Mutating a minibinder against signal peptidase I

The target was signal peptidase I from Pseudomonadota, possibly just one domain of it.

Target sequence: MNWQWLVMLGAGGIAAFLFRRYVGFVIRVHAHSMWPTLRSGQLLFTRSILHGHRIRHGDIAVVQSAELGQRVVKRILGLPGDRLVLDSGGLVRNGEQLTEPYVVHAGDTSGSWLVPEGHCFLLGDNRAASSDSRSWKQSFTPLEAILGRVRARRL

Starting binder: SKMYAILFFLFFLLDYIFQFLIDQNESEELLLKVYEDMQKLAKKLAKENGISEEEYEEMLEALKFQYKLQLKRYRKAMKEKKKEKKKNQ

The predicted pose of the binder on its target:
């Protein structure tokens, strides 16, 4: 076996791993929790979080969910220190009413949360049909569980 | 050498695509289809870069070696996912 192409095999594999870790990866949406923003079957390029990009309110993230044992796609509505109040009138963050045009089916869940340090609060855009921070046993997701930010179409 | 540059690119691409297929729980048949498409790409790149027939056969053997390794990786990953899913039931 030619030793030199074995080196290229190793280098190619390392480069692929580093590209996924530092640049991005592709996912396919399997659920309806982000409808109408994302549709089931849709392929999405996900930029890796590790490459210096800070997450922001409203980002759509791919998250490794320890509670569900799988990757999920949700919108980040709460960051460390945020106070969130959700009722029939919508979502209030730090005393400010959010405009959420992406929410078509609001559902009937209500609640109040204070996001702890090192964690985030996640909601699906399909509020009526999303399993998210409102109902999870652990309401807050560690920031290190965020794998990447989905490149969403801008409105 | 042009052969080694082409091989690096093909190894990167195949590894990257296989990991995507693992992450999406795609079927083993699709892995074979991707490998066959990589052979077609290798043929095209070899022709475009004046790769000798002897070097081209070496490239095909290298891709086959990688495919066998990646198939083992895929089967192990699918087995671990089934084990984890059963545990969570």
């Amino acid at each position: 076996m030619n030793w030199q192409w074995l080196v290229m095999l190793g280098a190619g594999g390392i480069a692929a791993f580093l590209f996924r870790r530092y640049v991005g990866f592709v996912i396919r949406v399997h659920a309806h929790s982000m409808w109408p923003t994302l549709r089931s079957g849709q392929l999405l390029f996900t930029r890796s979080i590790l490459h210096g990009h800070r997450i922001r309110h409203g980002d759509i993230a791919v998250v490794q969910s320890a509670e569900l044992g799988q990757r999920v796609v949700k919108r980040i509505l709460g960051l460390p220190g945020d106070r969130l109040v959700l009722d029939s009138g919508g979502l209030v963050r730090n005393g400010e009413q959010l405009t959420e045009p992406y929410v078509v089916h609001a559902g009937d869940t209500s609640g109040s949360w204070l996001v702890p340090e090192g964690h985030c609060f996640l909601l699906g855009d399909n509020r009526a049909a999303s399993s998210d921070s409102r109902s999870w046993k652990q309401s807050f997701t560690p920031l290190e569980a965020i794998l990447g930010r989905v490149r969403a179409r801008r409105l | 050498s042009k052969m080694y540059a082409i091989l690096f690119f093909l190894f990167f691409l195949l590894d990257y695509i296989f990991q995507f297929l693992i992450d999406q729980n795609e079927s083993e048949e699709l892995l074979l289809k991707v490998y066959e498409d990589m052979q077609k790409l290798a043929k095209k790149l070899a022709k475009e870069n004046g790769i000798s027939e002897e070097e081209y056969e070496e490239m095909l053997e290298a891709l086959k070696f990688q495919y066998k390794l990646q198939l083992k990786r895929y089967r192990k990953a699918m087995k671990e996912k089934k084990k984890e899913k059963k545990k969570n039931q």

Every structure and outcome described here came from computation, so the verdicts reflect predicted interfaces and no measured affinities.

The first mutant was F8Q/F11A, on the binder's first helix. F8 had rested on target M8, A11, G12 and A15, and F11 on target W5, M8 and L9. Predicted affinity fell sharply, and no reliable pose emerged. A polar amide and a lone methyl group probably made poor cover for this greasy stretch of target helix.

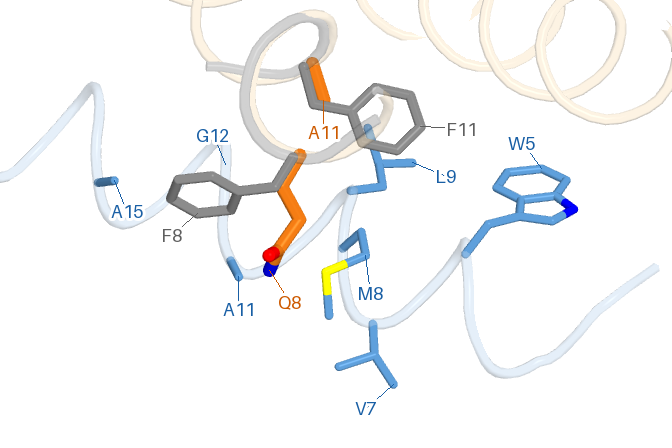
F8Q/F11A laid onto the earlier pose near target W5, M8 and A15, with old side chains gray, new ones orange and target residues blue. Only one of the repeated predictions is pictured each time, with dashes for its possible hydrogen bonds; the text follows the consensus of the predictions, so the two can differ.

Next came F20L/E26P. Binder F20 had sat against target V26, I27 and L43, while E26, in a loop, formed a salt bridge with target R28. Predicted binding was much weaker, and the placement was uncertain. Leucine may have underfilled the hydrophobic strand surface, or proline may have distorted the loop while removing its charge.

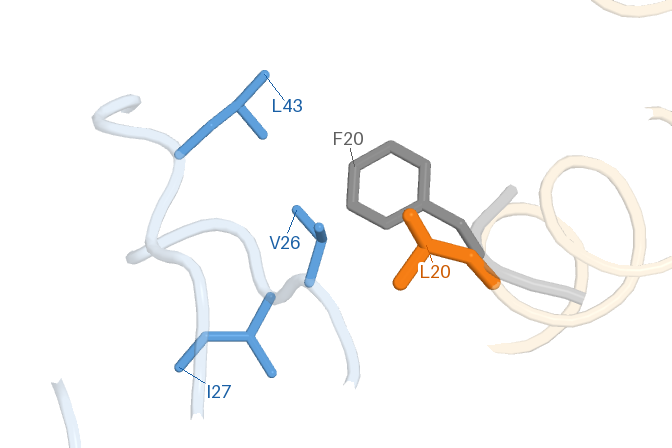
F20L beside target V26, I27 and L43.

D15E/F65M changed two helices. Binder D15 had lain against target G13 and A16, and F65, on the third helix, against target M1, W5, L6 and L9. Predicted affinity decreased, with no dependable pose to inspect. Perhaps glutamate was too long for a spot facing such small residues, or methionine could not match the ring's broad surface.

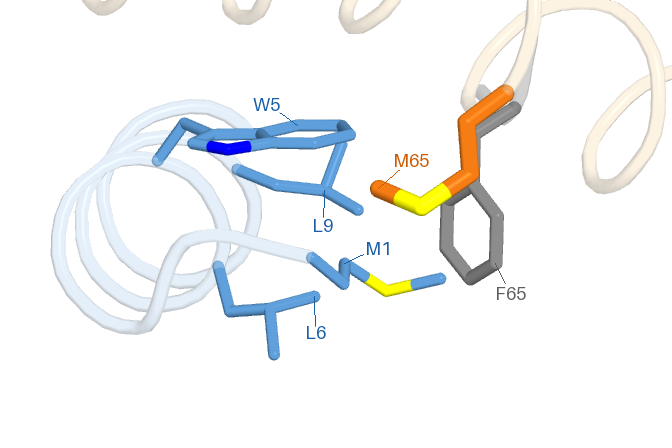
F65M beside target M1, W5, L6 and L9.

In F8V/D15E/D23F, the binder positions facing target M8 to A16 changed along with D23, which had formed salt bridges with target R20 and R71. The result was a large drop in predicted affinity and an unresolved binding mode. Stripping an acid from between two arginines was one plausible cost, and shrinking F8 another.

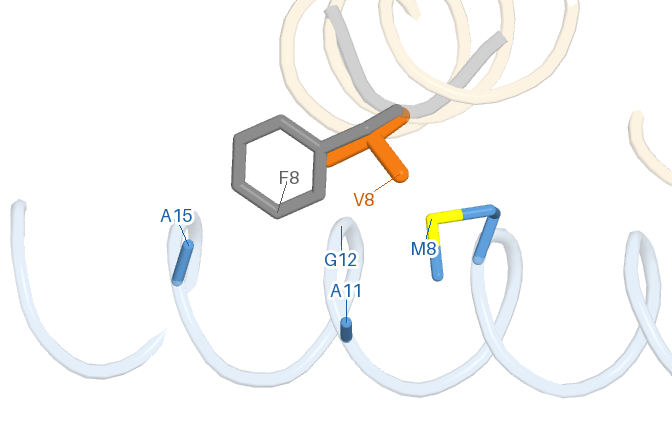
F8V laid onto the earlier pose near target M8, A11, G12 and A15.

F12I/Y16T/Q24E ran along the first helix. Binder F12 had covered target G12, A15, A16 and F19. Y16 had touched target A16, F19 and R20 and hydrogen-bonded to the G24 backbone. Q24 had leaned on target I27 and R28, with hydrogen bonds to the R28 backbone and to H30. Predicted binding became far weaker, and no convincing complex formed. Replacing two rings with smaller, beta-branched residues probably cost both packing and helix stability.

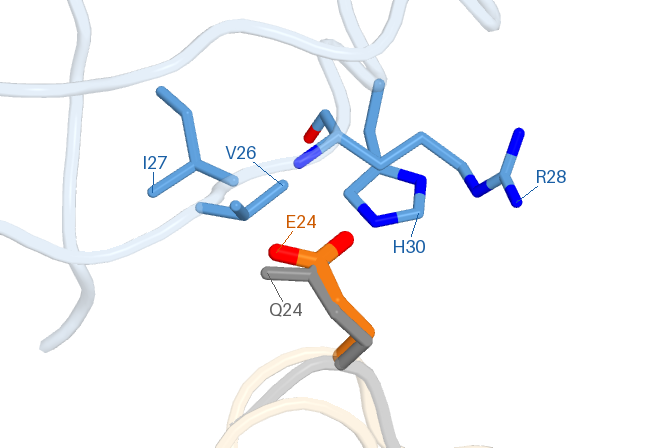
Q24E laid onto the earlier pose near target I27, R28 and H30.

Y4H/F65W addressed the target's amino terminus. Binder Y4 had hydrogen-bonded to target N2 and Q4 and touched Q4, W5 and M8, while F65 also bordered target W5. Predicted affinity decreased steeply, leaving the pose in doubt. Histidine might have lacked tyrosine's reach, or tryptophan might have crowded the site.

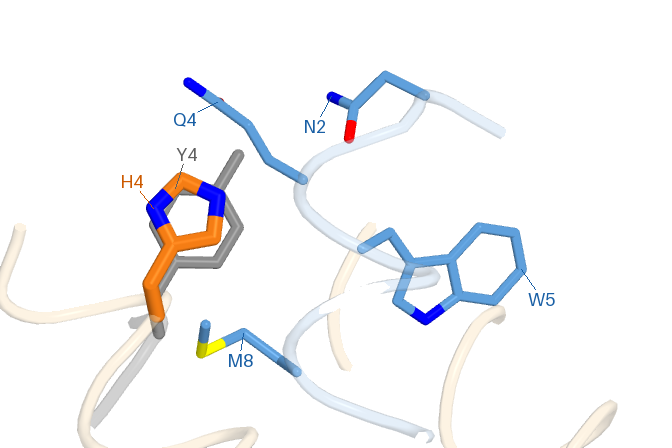
Y4H beside target N2, Q4, W5 and M8.

Q24N/E26Q altered the binder's hydrogen bonds to target R28 and H30 and its salt bridge with R28. Predicted affinity was essentially unchanged, and the starting design remained the current lead. Binder N24 kept only the bond to the target R28 backbone, and Q26 merely grazed that arginine. The salt bridge therefore seemed dispensable here, although one mutation could have offset the other.

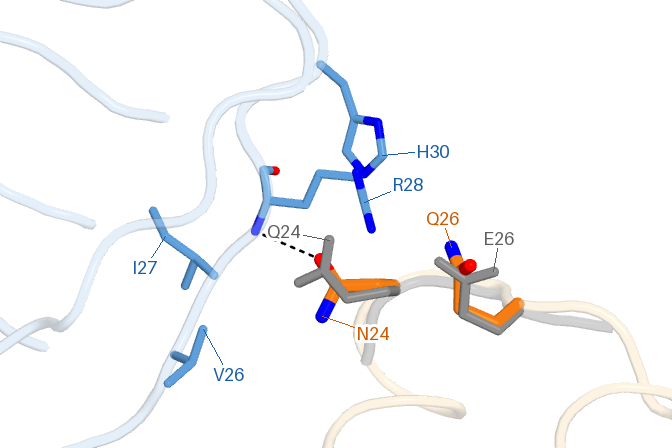
Q24N/E26Q beside target I27, R28 and H30.

In F12S/A62V, the binder gave up the ring over target G12, A15, A16 and F19, and enlarged an alanine that had touched target W5. Much weaker binding was predicted, without a trustworthy pose. Glycine and alanine leave a shallow hollow on a helix, which serine probably could not fill. Valine may also have pressed too hard on the tryptophan.

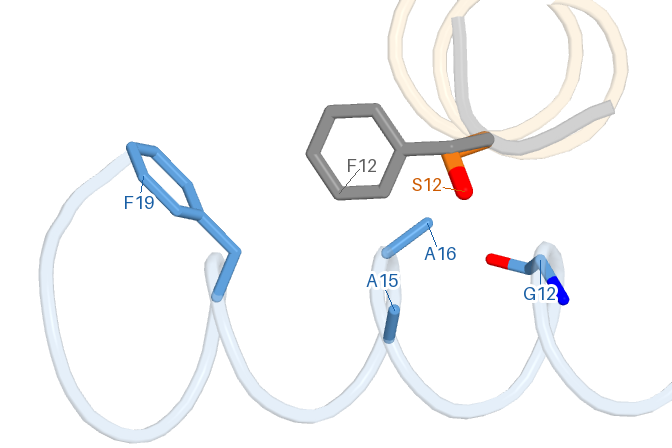
F12S laid onto the earlier pose near target G12, A15, A16 and F19.

L14F/Q24N/E57K combined two binder positions lacking steady target contacts with the glutamine that had bonded to target R28 and H30. Predicted affinity increased, and this mutant became the current lead. Binder N24 lay against target I27 and R28, kept the bond to the R28 backbone and reached H30 through its own backbone. F14 and K57 still made no lasting contact. The shorter amide may have fitted more snugly, but its earlier appearance had brought no gain, so the other mutations may have mattered too.

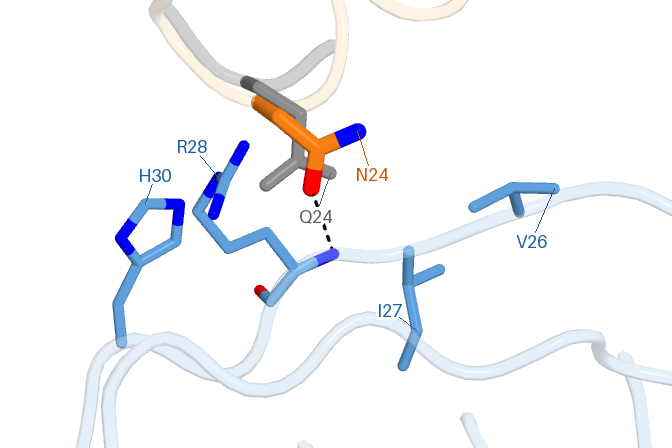
Q24N beside target I27, R28 and H30.

On that new background, F11M/E26L replaced the binder's ring against target W5, M8 and L9 and its acid beside target R28. Predicted binding weakened greatly, and the binder found no settled position. Since losing that charge had been tolerated once, suspicion fell on flexible methionine replacing a flat ring, or on leucine in a polar setting.

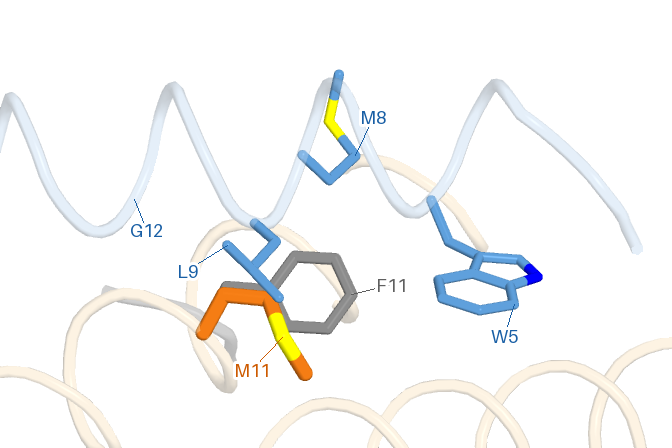
F11M beside target W5, M8, L9 and G12.

D15L/E58Q removed two binder acids, one that had faced target G13 and A16 and one that had touched target W5. A large loss of predicted affinity followed, with no credible pose. Like glutamate before it, leucine may have been too bulky at position 15, though neither was tried alone.

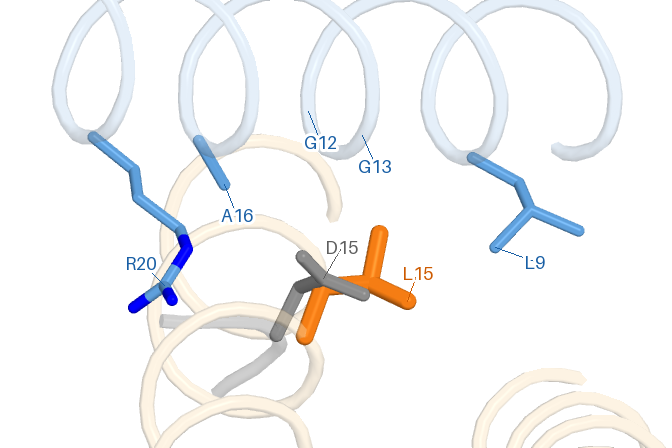
D15L beside target G13, A16 and R20.

N24Q/L32K restored glutamine where binder N24 had met target I27, R28 and H30, and changed a second-helix leucine with no steady target contact. Predicted binding was weaker. Binder Q24 hydrogen-bonded to target H30 and the R28 backbone but no longer touched I27, and K32 stayed off the interface. That fitted a preference for asparagine, although lysine could also have disturbed the binder's fold.

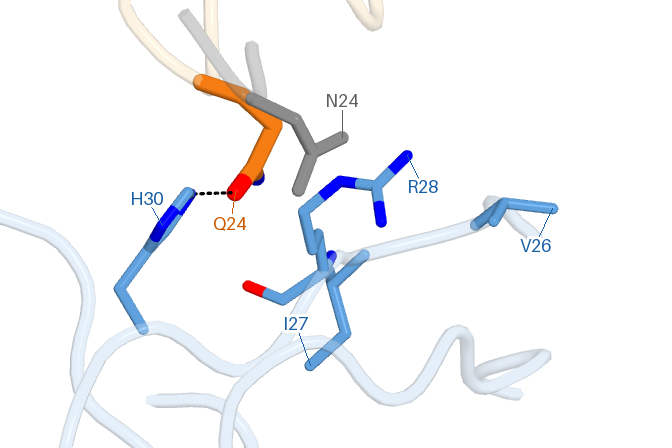
N24Q beside target I27, R28 and H30.

A62W/L69W put two tryptophans on the binder's third helix, where A62 had touched target W5 and L69 had only brushed target L9. Predicted affinity plunged, and the arrangement of the chains was unclear. Together with the valine mutant, this suggested little spare room at position 62.

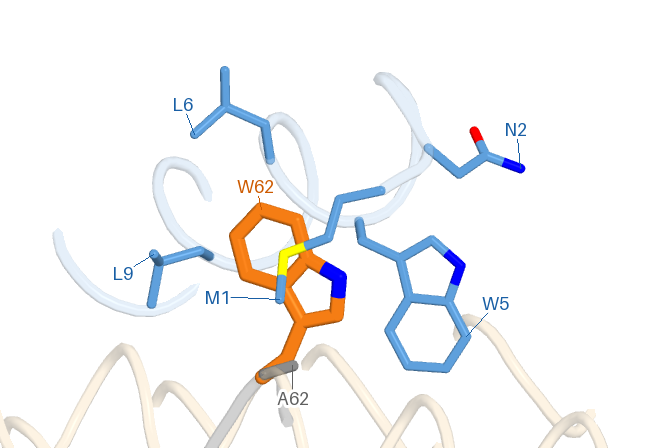
A62W beside target W5, L6 and L9.

Y16F/D37A removed a hydroxyl and an acid. Binder Y16 had been resting on target F19 and R20 and bonding to the G24 backbone, whereas D37 had no steady partner on the target. Stronger binding was predicted, making this the current lead. Binder F16 lost the hydrogen bond but kept both neighbors and added target F25, while binder F20 gained contact with target R28. The ring seemed to matter more than its hydroxyl. A37 remained away from the target but may have helped by stabilizing its helix.

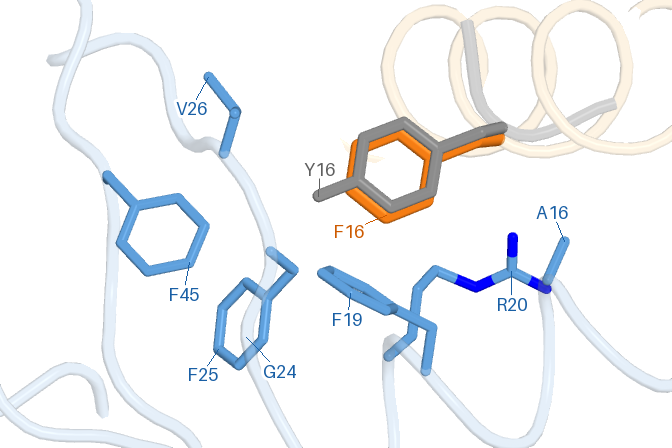
Y16F beside target F19, R20, G24 and F25.

L7A/F8Y/F11I returned to the first helix. Binder L7 had touched target W5, F8 had covered target A11, G12 and A15, and F11 had met target W5, M8 and L9. Predicted affinity went down. A7 still reached target W5, but Y8 shifted to target M8 and A11, and I11 exchanged target W5 for G12. Binder Y4 and F65 also lost target W5, and Y4 lost target Q4. New contacts from binder M3 and E58 to target W5, and from D23 to target R71, apparently did not compensate for the loosened aromatic cluster.

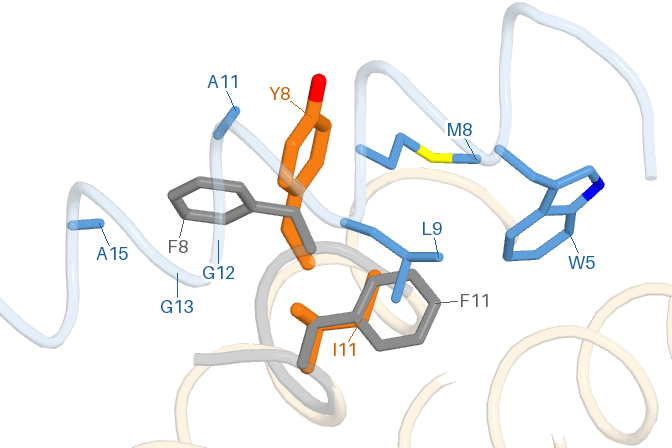
F11I and F8Y beside target W5, M8, G12 and A15.

F12Y/E26R/L69H changed the binder's ring over target G12, A15, A16 and F19, its acid paired with target R28, and the leucine at the edge of target L9. Predicted binding was far weaker, and no pose could be relied on. The hydroxyl may have been unwelcome in a nonpolar hollow, and arginine may have repelled target R28.

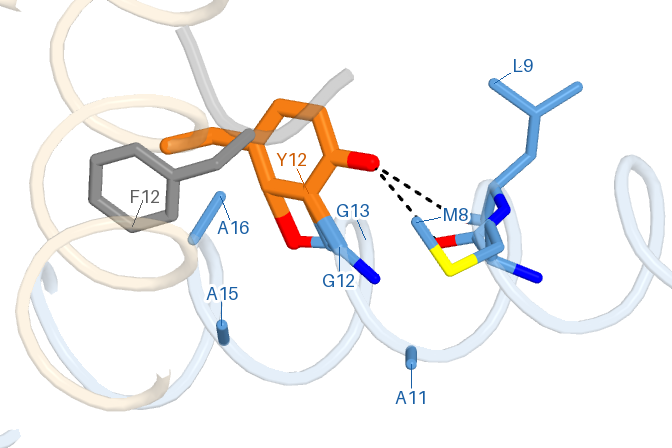
F12Y beside target G12, A15 and A16.

L31T/E36K changed two residues on the binder's second helix, neither in steady contact with the target. Predicted affinity rose, and the mutant took over as the current lead. T31 and K36 also stayed clear of the target, while binder D23 gained packing against target R71. The contacts did little to explain the gain.

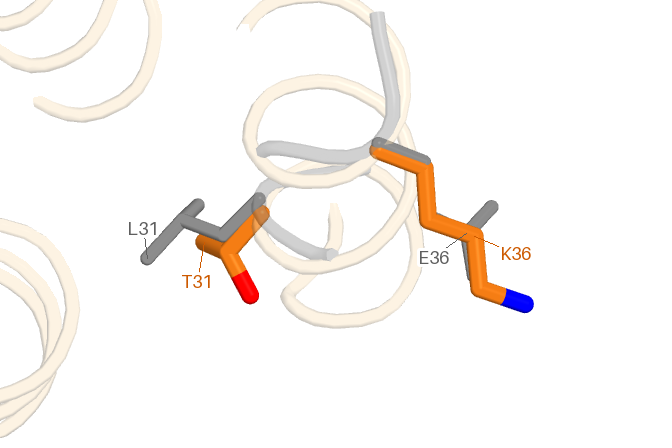
L31T/E36K, with no target residue close enough to be drawn.

That mutant was the best overall, carrying L14F/Y16F/Q24N/L31T/E36K/D37A/E57K. Its modelled interface was confident, and its predicted binding was far stronger than that of the starting design.

Final binder: SKMYAILFFLFFLFDFIFQFLIDNNESEELTLKVYKAMQKLAKKLAKENGISEEEYKEMLEALKFQYKLQLKRYRKAMKEKKKEKKKNQ

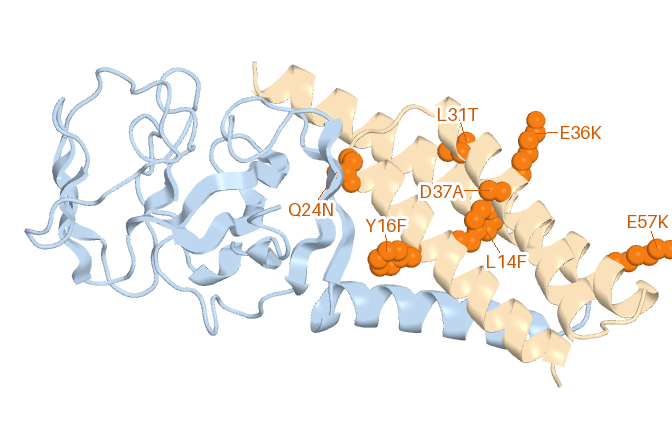
The whole final complex, with the target pale blue, the binder pale orange and the side chains that differ from the start as orange spheres.

Because mutations always came in groups, the lessons for single positions remained inferences. The predictions favored a hydrophobic, largely aromatic face along the target helix, with binder F8 and F12 over the small residues around target G12 and A15, and binder Y4, L7, F11 and F65 around target W5. Further along, they favored binder F16 against target F19 and R20, and F20 on target V26, I27 and L43. The preferred polar partners were a compact acid at binder position 15 near target R20, another at 23 for target R71, and asparagine at 24 for the target R28 backbone. Binder E26 paired with target R28, though glutamine was tolerated once.

The predictions argued against shrinking the phenylalanines or making them more polar, enlarging binder positions 15, 62 or 65, and placing a positive charge opposite target R28. Every gain left the original phenylalanines intact and included mutations away from the interface, so the rest of the binder deserved attention too.